# Reshaping an antibody interface on a Lactobacillales regulator

A lone asparagine marks this binding site, sitting in a short loop between helices that mix leucines and valines with charged residues. The target is a putative transcriptional regulator from Lactobacillales, possibly one domain of it.

Target sequence: MFPERLKSLRLEANLTQKQVAEKLNMSQPAYQSWESGKRKPGEETLNKFANFFSVSIDYLLGKTDNRKSDEINLSEFEILYRKTSKNLTEQQKKDLEEVLKEVLIERQKLIEEKKKTGWN

Starting antibody Fv: VH: QVQLVQSGAEVKKPGSSVKVSCKASGYTPRLYSISWVRQAPGQGLEWIGGIIYFFEKANYNAKFQGRVTITVDKSTTTAYMELSSLRSEDTAVYFCARMNLETPYSGLDVWGQGTTVTVSS VL: DIQMTQSPSSLSASVGDRVTITCKASQSVSSDLAWYQQKPGKAPKFLIYAASYRASGVPDRFSGSGSGTDFTLTISSLQPEDFATYFCQQYYSDPYTFGQGTKLEIK

Structure prediction before any mutation:
């Protein structure tokens, strides 16, 4: 998961291996060893890649499909949807999905603002 | 703050109907429900039914078998519960209560003050 | 319908005592369980939600625990203002159902 996700993130950013290595102050062969899976990354290396690509370490490791704060918490969405959806029409279920997505995105933004100010 | 304010006490004859109002004021989430819960003298709490405000979708305890209608008026943020074919055993305090549907960890977090309905001949 | 059974139906305790009230569901309600405090002539007061979270303004001497079918409300150091009837309630599925109540009397 890590090597494939790292490569995918680099390609999305339209960067070569050499360009990523330069920006992270490592040699291109060292960077290639991460992308090929020849080396298992330590915590410091994971932090460097997570910060550079603006994703979570858990995303890099394949523990989640959620990249960062602009993605919905899927387990919370499922709980809220189940609570409300039972006797709704198909159109009302679609409307519920949309409202819940908006609510969860807004909540995630508020959580991130609290982290920036140091308040929880 | 959020408040639920209910209509006043009612004295009714058997066979008639009663309609109780429950007006919400203060912050209301986009997704919430209003439940109606009653308590007969000296008894516990009984859920009558509820309504999801956003969809105006009501659901009922089968015990009340078509005798109850729950509605909302979105323009006034008011819920209504109408109970028909009243019997003496319907004498109770009727409460409205809110549940926030935007959080997975919610109960009936705000309650109205209660409306006493007395059914006597 | 999910039946909620509280124990005990009533109890007497002294100021400062630890009090425990239990609530058992006839089938799993996950953690969709709330506790309410009700004093005579008043509406129920929201006390605990999701089995273990205190509502806003509720003193920390109140705590809830459990999941599935077995739940507990604990008052760690009973105060004179805690005499009331306590109800558990499941909101896992319709119809929502309440326990029969536990009347707590202060000696």
């Amino acid at each position: 998961m890590f090597p494939e996700r790292l490569k995918s993130l680099r390609l999305e950013a339209n960067l070569t291996q050499k360009q990523v290595a330069e920006k992270l102050n490592m040699s291109q062969p060292a960077y290639q060893s991460w992308e090929s899976g020849k080396r298992k990354p330590g915590e410091e290396t994971l932090n460097k890649f997570a910060n550079f690509f603006s994703v979570s370490i858990d995303y890099l490791l394949g523990k989640t499909d959620n990249r960062k704060s602009d993605e919905i918490n899927l387990s919370e969405f499922e709980i809220l949807y189940r609570k409300t959806s039972k006797n709704l029409t198909e159109q009302q279920k679609k409307d519920l999905e949309e409202v819940l997505k908006e609510v969860l995105i807004e909540r995630q933004k508020l959580i991130e603002e609290k982290k920036k100010t140091g308040w929880n | 703050q959020v408040q639920l304010v209910q209509s006043g006490a009612e004295v009714k004859k058997p066979g008639s109907s009663v309609k109780v109002s429950c007006k919400a004021s203060g912050y209301t989430p986009r997704l919430y429900s209003i439940s109606w819960v009653r308590q007969a003298p000296g008894q516990g709490l009984e859920w009558i039914g509820g309504i999801i405000y956003f969809f105006e979708k009501a659901n009922y305890n089968a015990k009340f078998q078509g005798r109850v209608t729950i509605t909302v008026d979105k323009s006034t943020t008011t819920a209504y519960m109408e109970l028909s074919s009243l019997r003496s055993e319907d004498t109770a305090v009727y409460f409205c209560a809110r549940m926030n549907l935007e959080t997975p960890y919610s109960g009936l977090d705000v309650w109205g003050q209660g409306t006493t309905v007395t059914v006597s001949s | 319908d999910i039946q909620m059974t509280q124990s005990p139906s009533s109890l007497s305790a002294s100021v400062g005592d630890r009090v425990t009230i239990t609530c058992k569901a006839s089938q799993s309600v996950s953690s969709d369980l709330a506790w309410y405090q009700q004093k005579p002539g008043k509406a129920p007061k929201f006390l605990i939600y999701a089995a273990s979270y205190r509502a806003s303004g509720v003193p920390d001497r109140f705590s809830g625990s459990g999941s599935g079918t077995d739940f507990t409300l604990t008052i760690s150091s009973l105060q004179p203002e805690d005499f009331a009837t306590y109800f558990c309630q499941q909101y896992y599925s319709d119809p929502y159902t309440f326990g029969q109540g536990t009347k707590l009397e202060i000696k």

HC and LC denote the antibody's heavy and light chains, and numbering runs sequentially along each chain. All structures and binding effects were computed, and none has been tested experimentally.

## Variant 1

In CDR-H2, changing HC phenylalanine 55 to tyrosine and HC lysine 57 to valine was computed to be favorable. HC Tyr55 kept the ring's packing against target Leu88, Gln92 and Leu96, and added hydrogen bonds to target Asp95 and the Leu96 backbone. HC Val57, like the lysine, lay against target Asn87 and Leu88.

The hydroxyl plausibly suited the polar edge of this hydrophobic patch, although the changes came together and contacts also shifted elsewhere. Both were carried forward in the current lead.

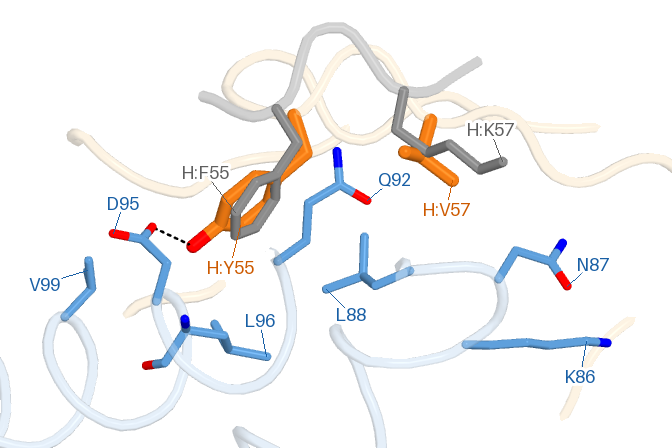
HC phenylalanine 55 to tyrosine and lysine 57 to valine, with old side chains gray, new ones orange, and target residues including Asn87, Leu88, Asp95 and Leu96 blue. Each close-up shows one of several predicted models, with close polar atoms joined by dashes; the discussion ignores those that don't recur across predictions.

## Variant 2

Computed binding went down sharply on changing LC aspartate 94 to asparagine. This CDR-L3 aspartate had formed a salt bridge with target Lys86, which a neutral amide cannot do. However, the variant could not be placed reliably on the target, leaving the cause uncertain. The aspartate stayed.

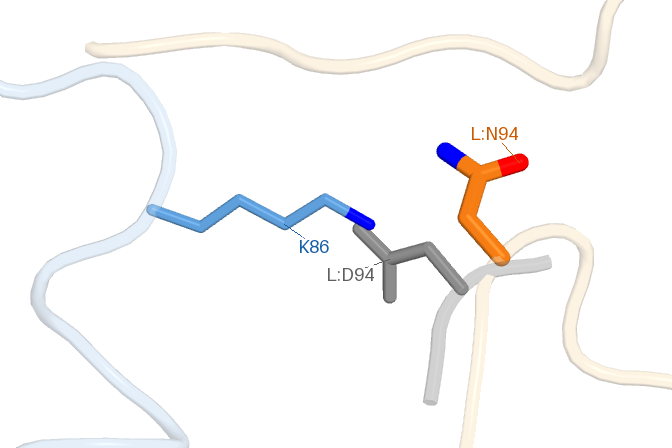
LC aspartate 94 to asparagine, beside target Lys86.

## Variant 3

Changing HC tyrosine 105 to aspartate and LC aspartate 32 to glutamate left predicted binding about the same. In CDR-H3, the tyrosine had only grazed target Glu76 and Arg107, and its replacement found no lasting partner. In CDR-L1, the longer glutamate kept the salt bridge to target Arg82 and also reached Lys83. Neither change was retained.

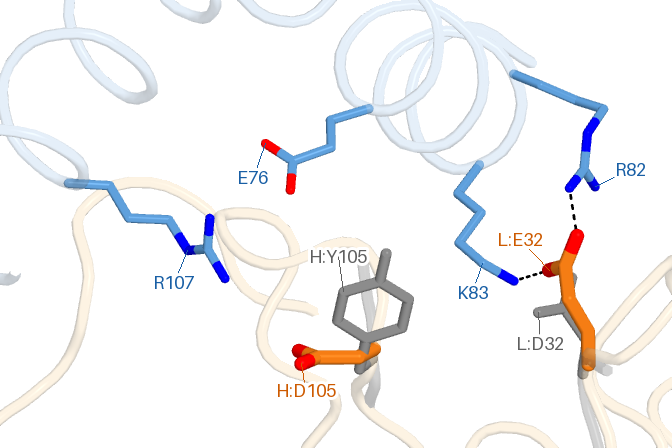
LC aspartate 32 to glutamate and HC tyrosine 105 to aspartate, with target Glu76, Arg82, Lys83 and Arg107.

## Variant 4

With HC asparagine 59 changed to tyrosine and HC leucine 101 to serine, the antibody was predicted to bind far more weakly. HC Asn59 in CDR-H2 had hydrogen-bonded to target Asn87, while HC Leu101 in CDR-H3 had brushed target Leu80, Lys83, Thr84 and Leu100. Crowding at the loop or lost hydrophobic surface could be responsible, but no dependable model emerged to tell them apart. The pair was dropped.

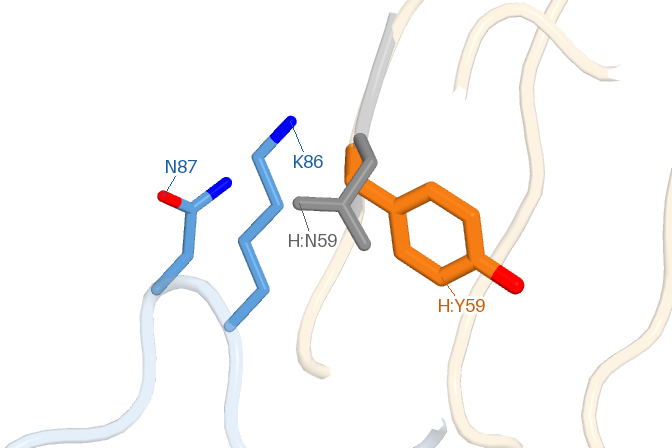
HC asparagine 59 to tyrosine, overlaid on the current lead's pose near target Lys86 and Asn87.

## Variant 5

The modelled interface improved with HC phenylalanine 54 changed to tyrosine. Either ring at this CDR-H2 position only skimmed target Asp95, and HC Asn59 lost its hydrogen bond to target Asn87, so the contacts did not explain the gain. This variant became the current lead.

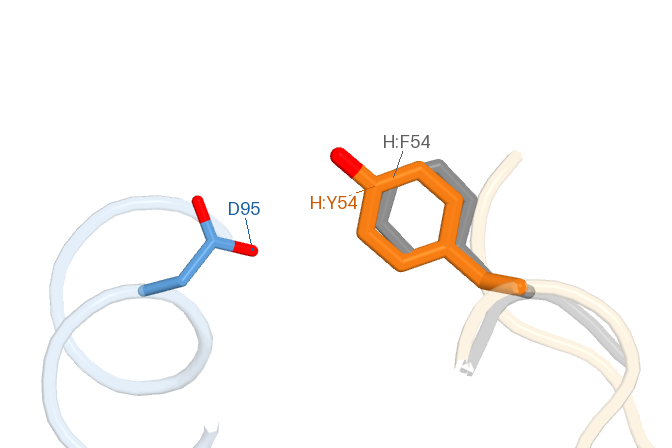
HC phenylalanine 54 to tyrosine, next to target Asp95.

## Variant 6

Together, HC arginine 30 to lysine and HC tyrosine 55 to tryptophan were computed to be strongly unfavorable. In CDR-H1, the arginine had rested on target Val99 and paired with Glu102, whereas the lysine held no stable contact. HC Trp55 still covered target Leu88, Gln92 and Leu96 but lacked the hydrogen bonds to target Asp95 and the Leu96 backbone, probably because an indole cannot mimic the hydroxyl's geometry. Either loss may have mattered, and the current lead stood.

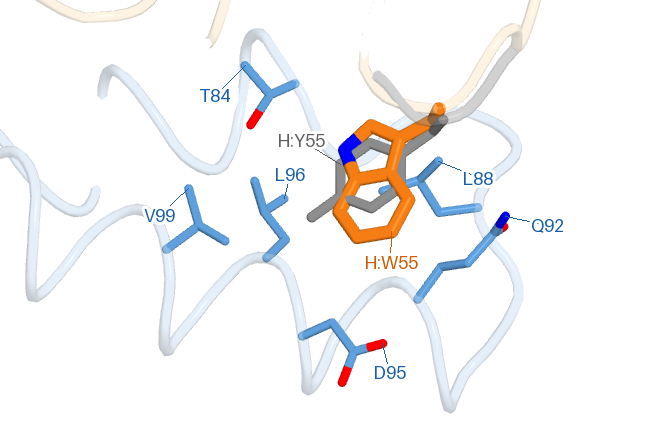
HC tyrosine 55 to tryptophan, among target Leu88, Gln92, Asp95 and Leu96.

## Variant 7

Computed binding held steady on changing HC serine 106 to asparagine. The CDR-H3 serine had scarcely reached target Lys83, and the asparagine made no persistent contact, suggesting a peripheral position. The serine remained.

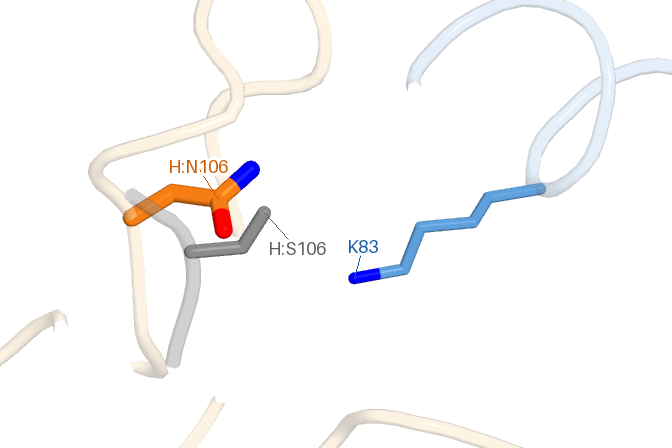
HC serine 106 to asparagine, near target Lys83.

## Variant 8

Changing HC tyrosine 55 to arginine and HC valine 57 to methionine sent computed binding steeply down. The original residues had covered target Asn87, Leu88, Gln92, Asp95 and Leu96, but their replacements had no trustworthy placement. Arginine may be a poor substitute for a ring lying against leucines, though the methionine could also have contributed. Both changes were discarded.

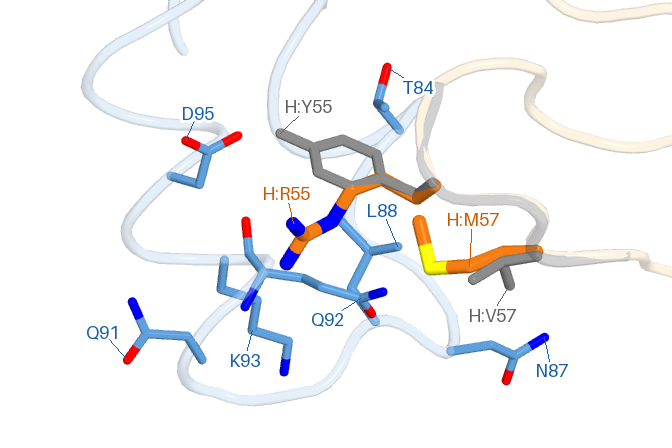
HC tyrosine 55 to arginine and valine 57 to methionine, overlaid on the current lead's pose near target Asn87, Leu88, Gln92 and Asp95.

## Variant 9

The variant combining HC tyrosine 54 to arginine with HC leucine 101 to tyrosine was predicted to bind more tightly. Both positions had made only glancing contact. Now HC Arg54 formed a salt bridge with target Asp95 and leaned on Val99, while HC Tyr101 packed against target Leu80 and Thr84. Among other shifts, HC Arg30 gained a salt bridge to target Glu106.

Complementary charge and fuller packing were both plausible contributors. The pair entered the current lead.

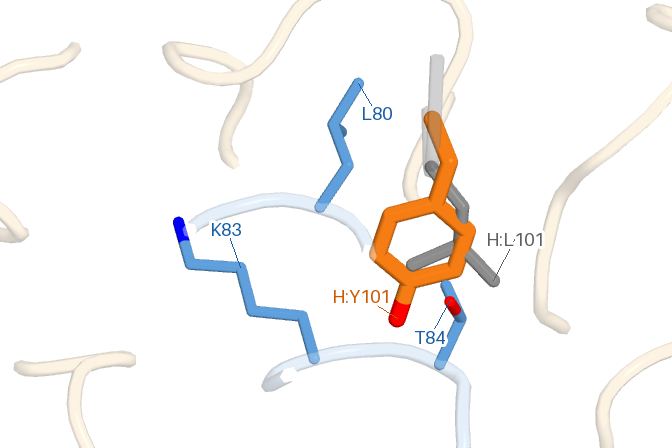
HC leucine 101 to tyrosine, with target Leu80, Lys83 and Thr84.

## Variant 10

Changing HC arginine 30 to lysine and HC isoleucine 52 to asparagine was computed to be roughly neutral. This time lysine preserved the salt bridges to target Glu102 and Glu106 and the contact with Val103, suggesting that either cation could serve in this background. In CDR-H2, HC Asn52 traded packing against target Thr84 for a hydrogen bond to its backbone. Neither change was adopted.

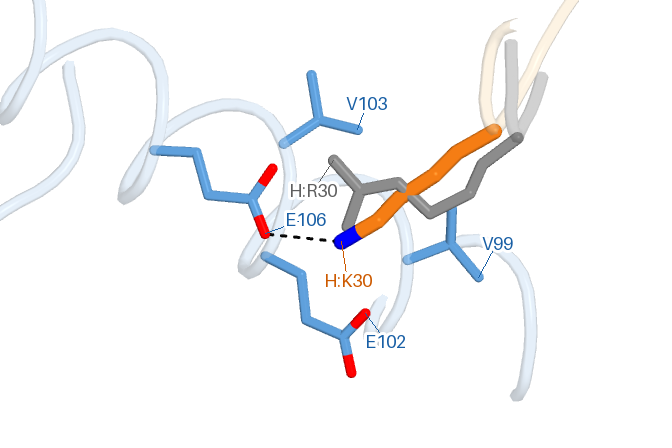
HC arginine 30 to lysine, with target Val99, Glu102, Val103 and Glu106.

## Variant 11

The modelled interface deteriorated on changing LC aspartate 32 to tryptophan. Salt bridges to target Arg82 and Lys83 gave way to packing against target Ile79, Leu80 and Lys83. Meanwhile, HC Pro104 lost its hold on target Glu76, Ile79 and Leu80. The bulky ring apparently sacrificed charge pairing and competed for surface already covered, and it was not kept.

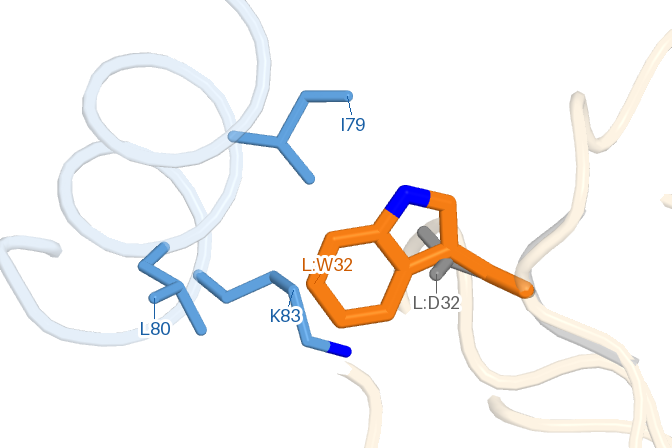
LC aspartate 32 to tryptophan near target Ile79, Leu80 and Lys83, with the current lead overlaid on the variant's pose.

## Variant 12

Changing HC tyrosine 55 to alanine was computed to be highly unfavorable. No reliable complex emerged, but a methyl group could hardly replace the ring's packing around target Leu88 and Leu96 or its hydrogen bonding to target Asp95. This change isolated the importance of HC Tyr55, which stayed.

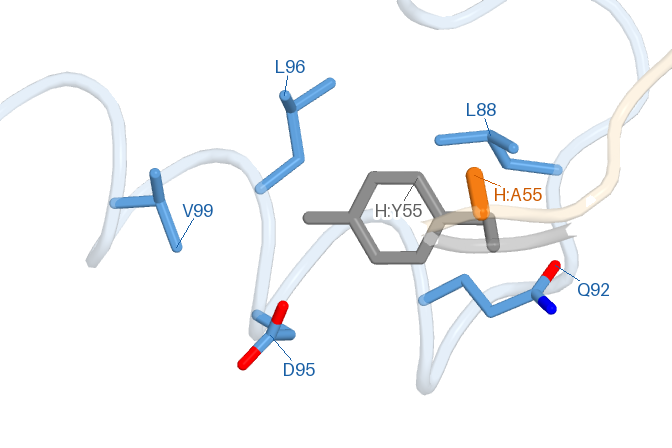
HC tyrosine 55 to alanine, overlaid on the current lead's pose near target Leu88, Gln92, Asp95 and Leu96.

## Variant 13

Computed binding went down with HC arginine 54 changed to tyrosine and HC tyrosine 55 to phenylalanine. HC Tyr54 still touched target Val99 but met Asp95 through packing and a hydrogen bond instead of a salt bridge. HC Phe55 kept the ring contacts without the hydrogen bonds. Poorer polar pairing around target Asp95 was a likely shared cause, and the current lead was retained.

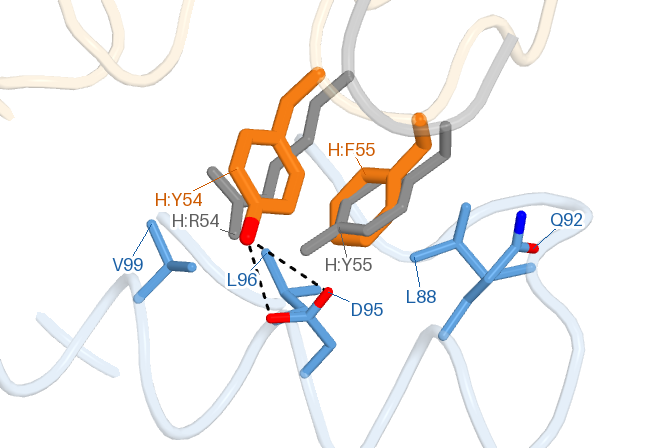
HC arginine 54 to tyrosine and tyrosine 55 to phenylalanine, with target Leu88, Asp95, Leu96 and Val99.

## Variant 14

Predicted binding was essentially unchanged by HC tyrosine 101 to phenylalanine together with LC aspartate 94 to tyrosine. HC Phe101 kept target Leu80 and Thr84 covered and added Lys83, so the hydroxyl seemed dispensable. LC Tyr94 lay against target Lys86 in place of the salt bridge. Packing may have compensated, which cautions against attributing variant 2 to charge alone. Neither change was carried forward.

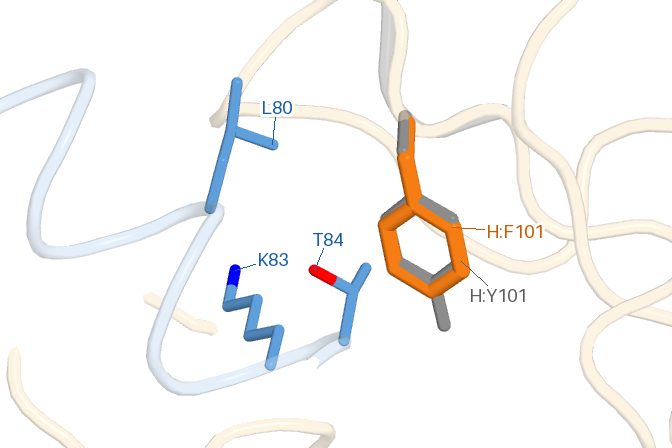
HC tyrosine 101 to phenylalanine, beside target Leu80, Lys83 and Thr84.

## What the predictions favor

The best design was variant 9: VH: QVQLVQSGAEVKKPGSSVKVSCKASGYTPRLYSISWVRQAPGQGLEWIGGIIYRYEVANYNAKFQGRVTITVDKSTTTAYMELSSLRSEDTAVYFCARMNYETPYSGLDVWGQGTTVTVSS VL: DIQMTQSPSSLSASVGDRVTITCKASQSVSSDLAWYQQKPGKAPKFLIYAASYRASGVPDRFSGSGSGTDFTLTISSLQPEDFATYFCQQYYSDPYTFGQGTKLEIK

It differed from the start by HC Arg54, Tyr55, Val57 and Tyr101. It was predicted to bind far more tightly than the starting antibody, with moderate confidence in the modelled interface.

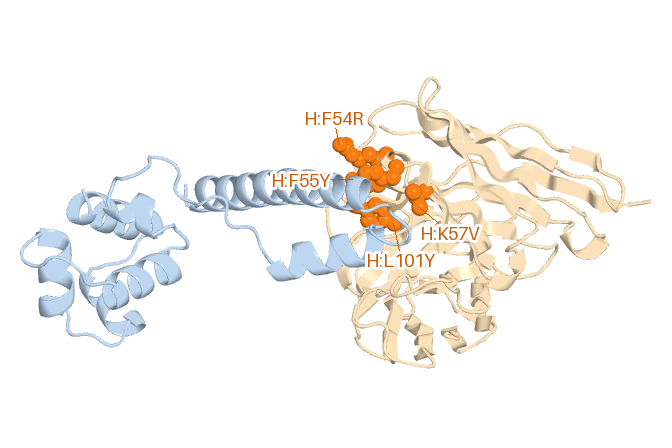
The final complex, with the target pale blue, the antibody pale orange, and side chains that differ from the start as orange spheres.

The predictions favor a tyrosine at HC 55, packing against target Leu88 and Leu96 while hydrogen-bonding to Asp95. They also favor, as a pair, arginine at HC 54 facing target Asp95 and an aromatic ring at HC 101 over target Leu80 and Thr84. Around this core, they support a cation at HC 30 for target Glu102 and Glu106, an acid at LC 32 for target Arg82 and Lys83, and a side chain at LC 94 that engages target Lys86 by charge or perhaps packing.

HC 105 and 106 appear to offer little. The models argue against replacing HC Tyr55, placing tryptophan at LC 32 or asparagine at LC 94, and combining HC Tyr59 with HC Ser101.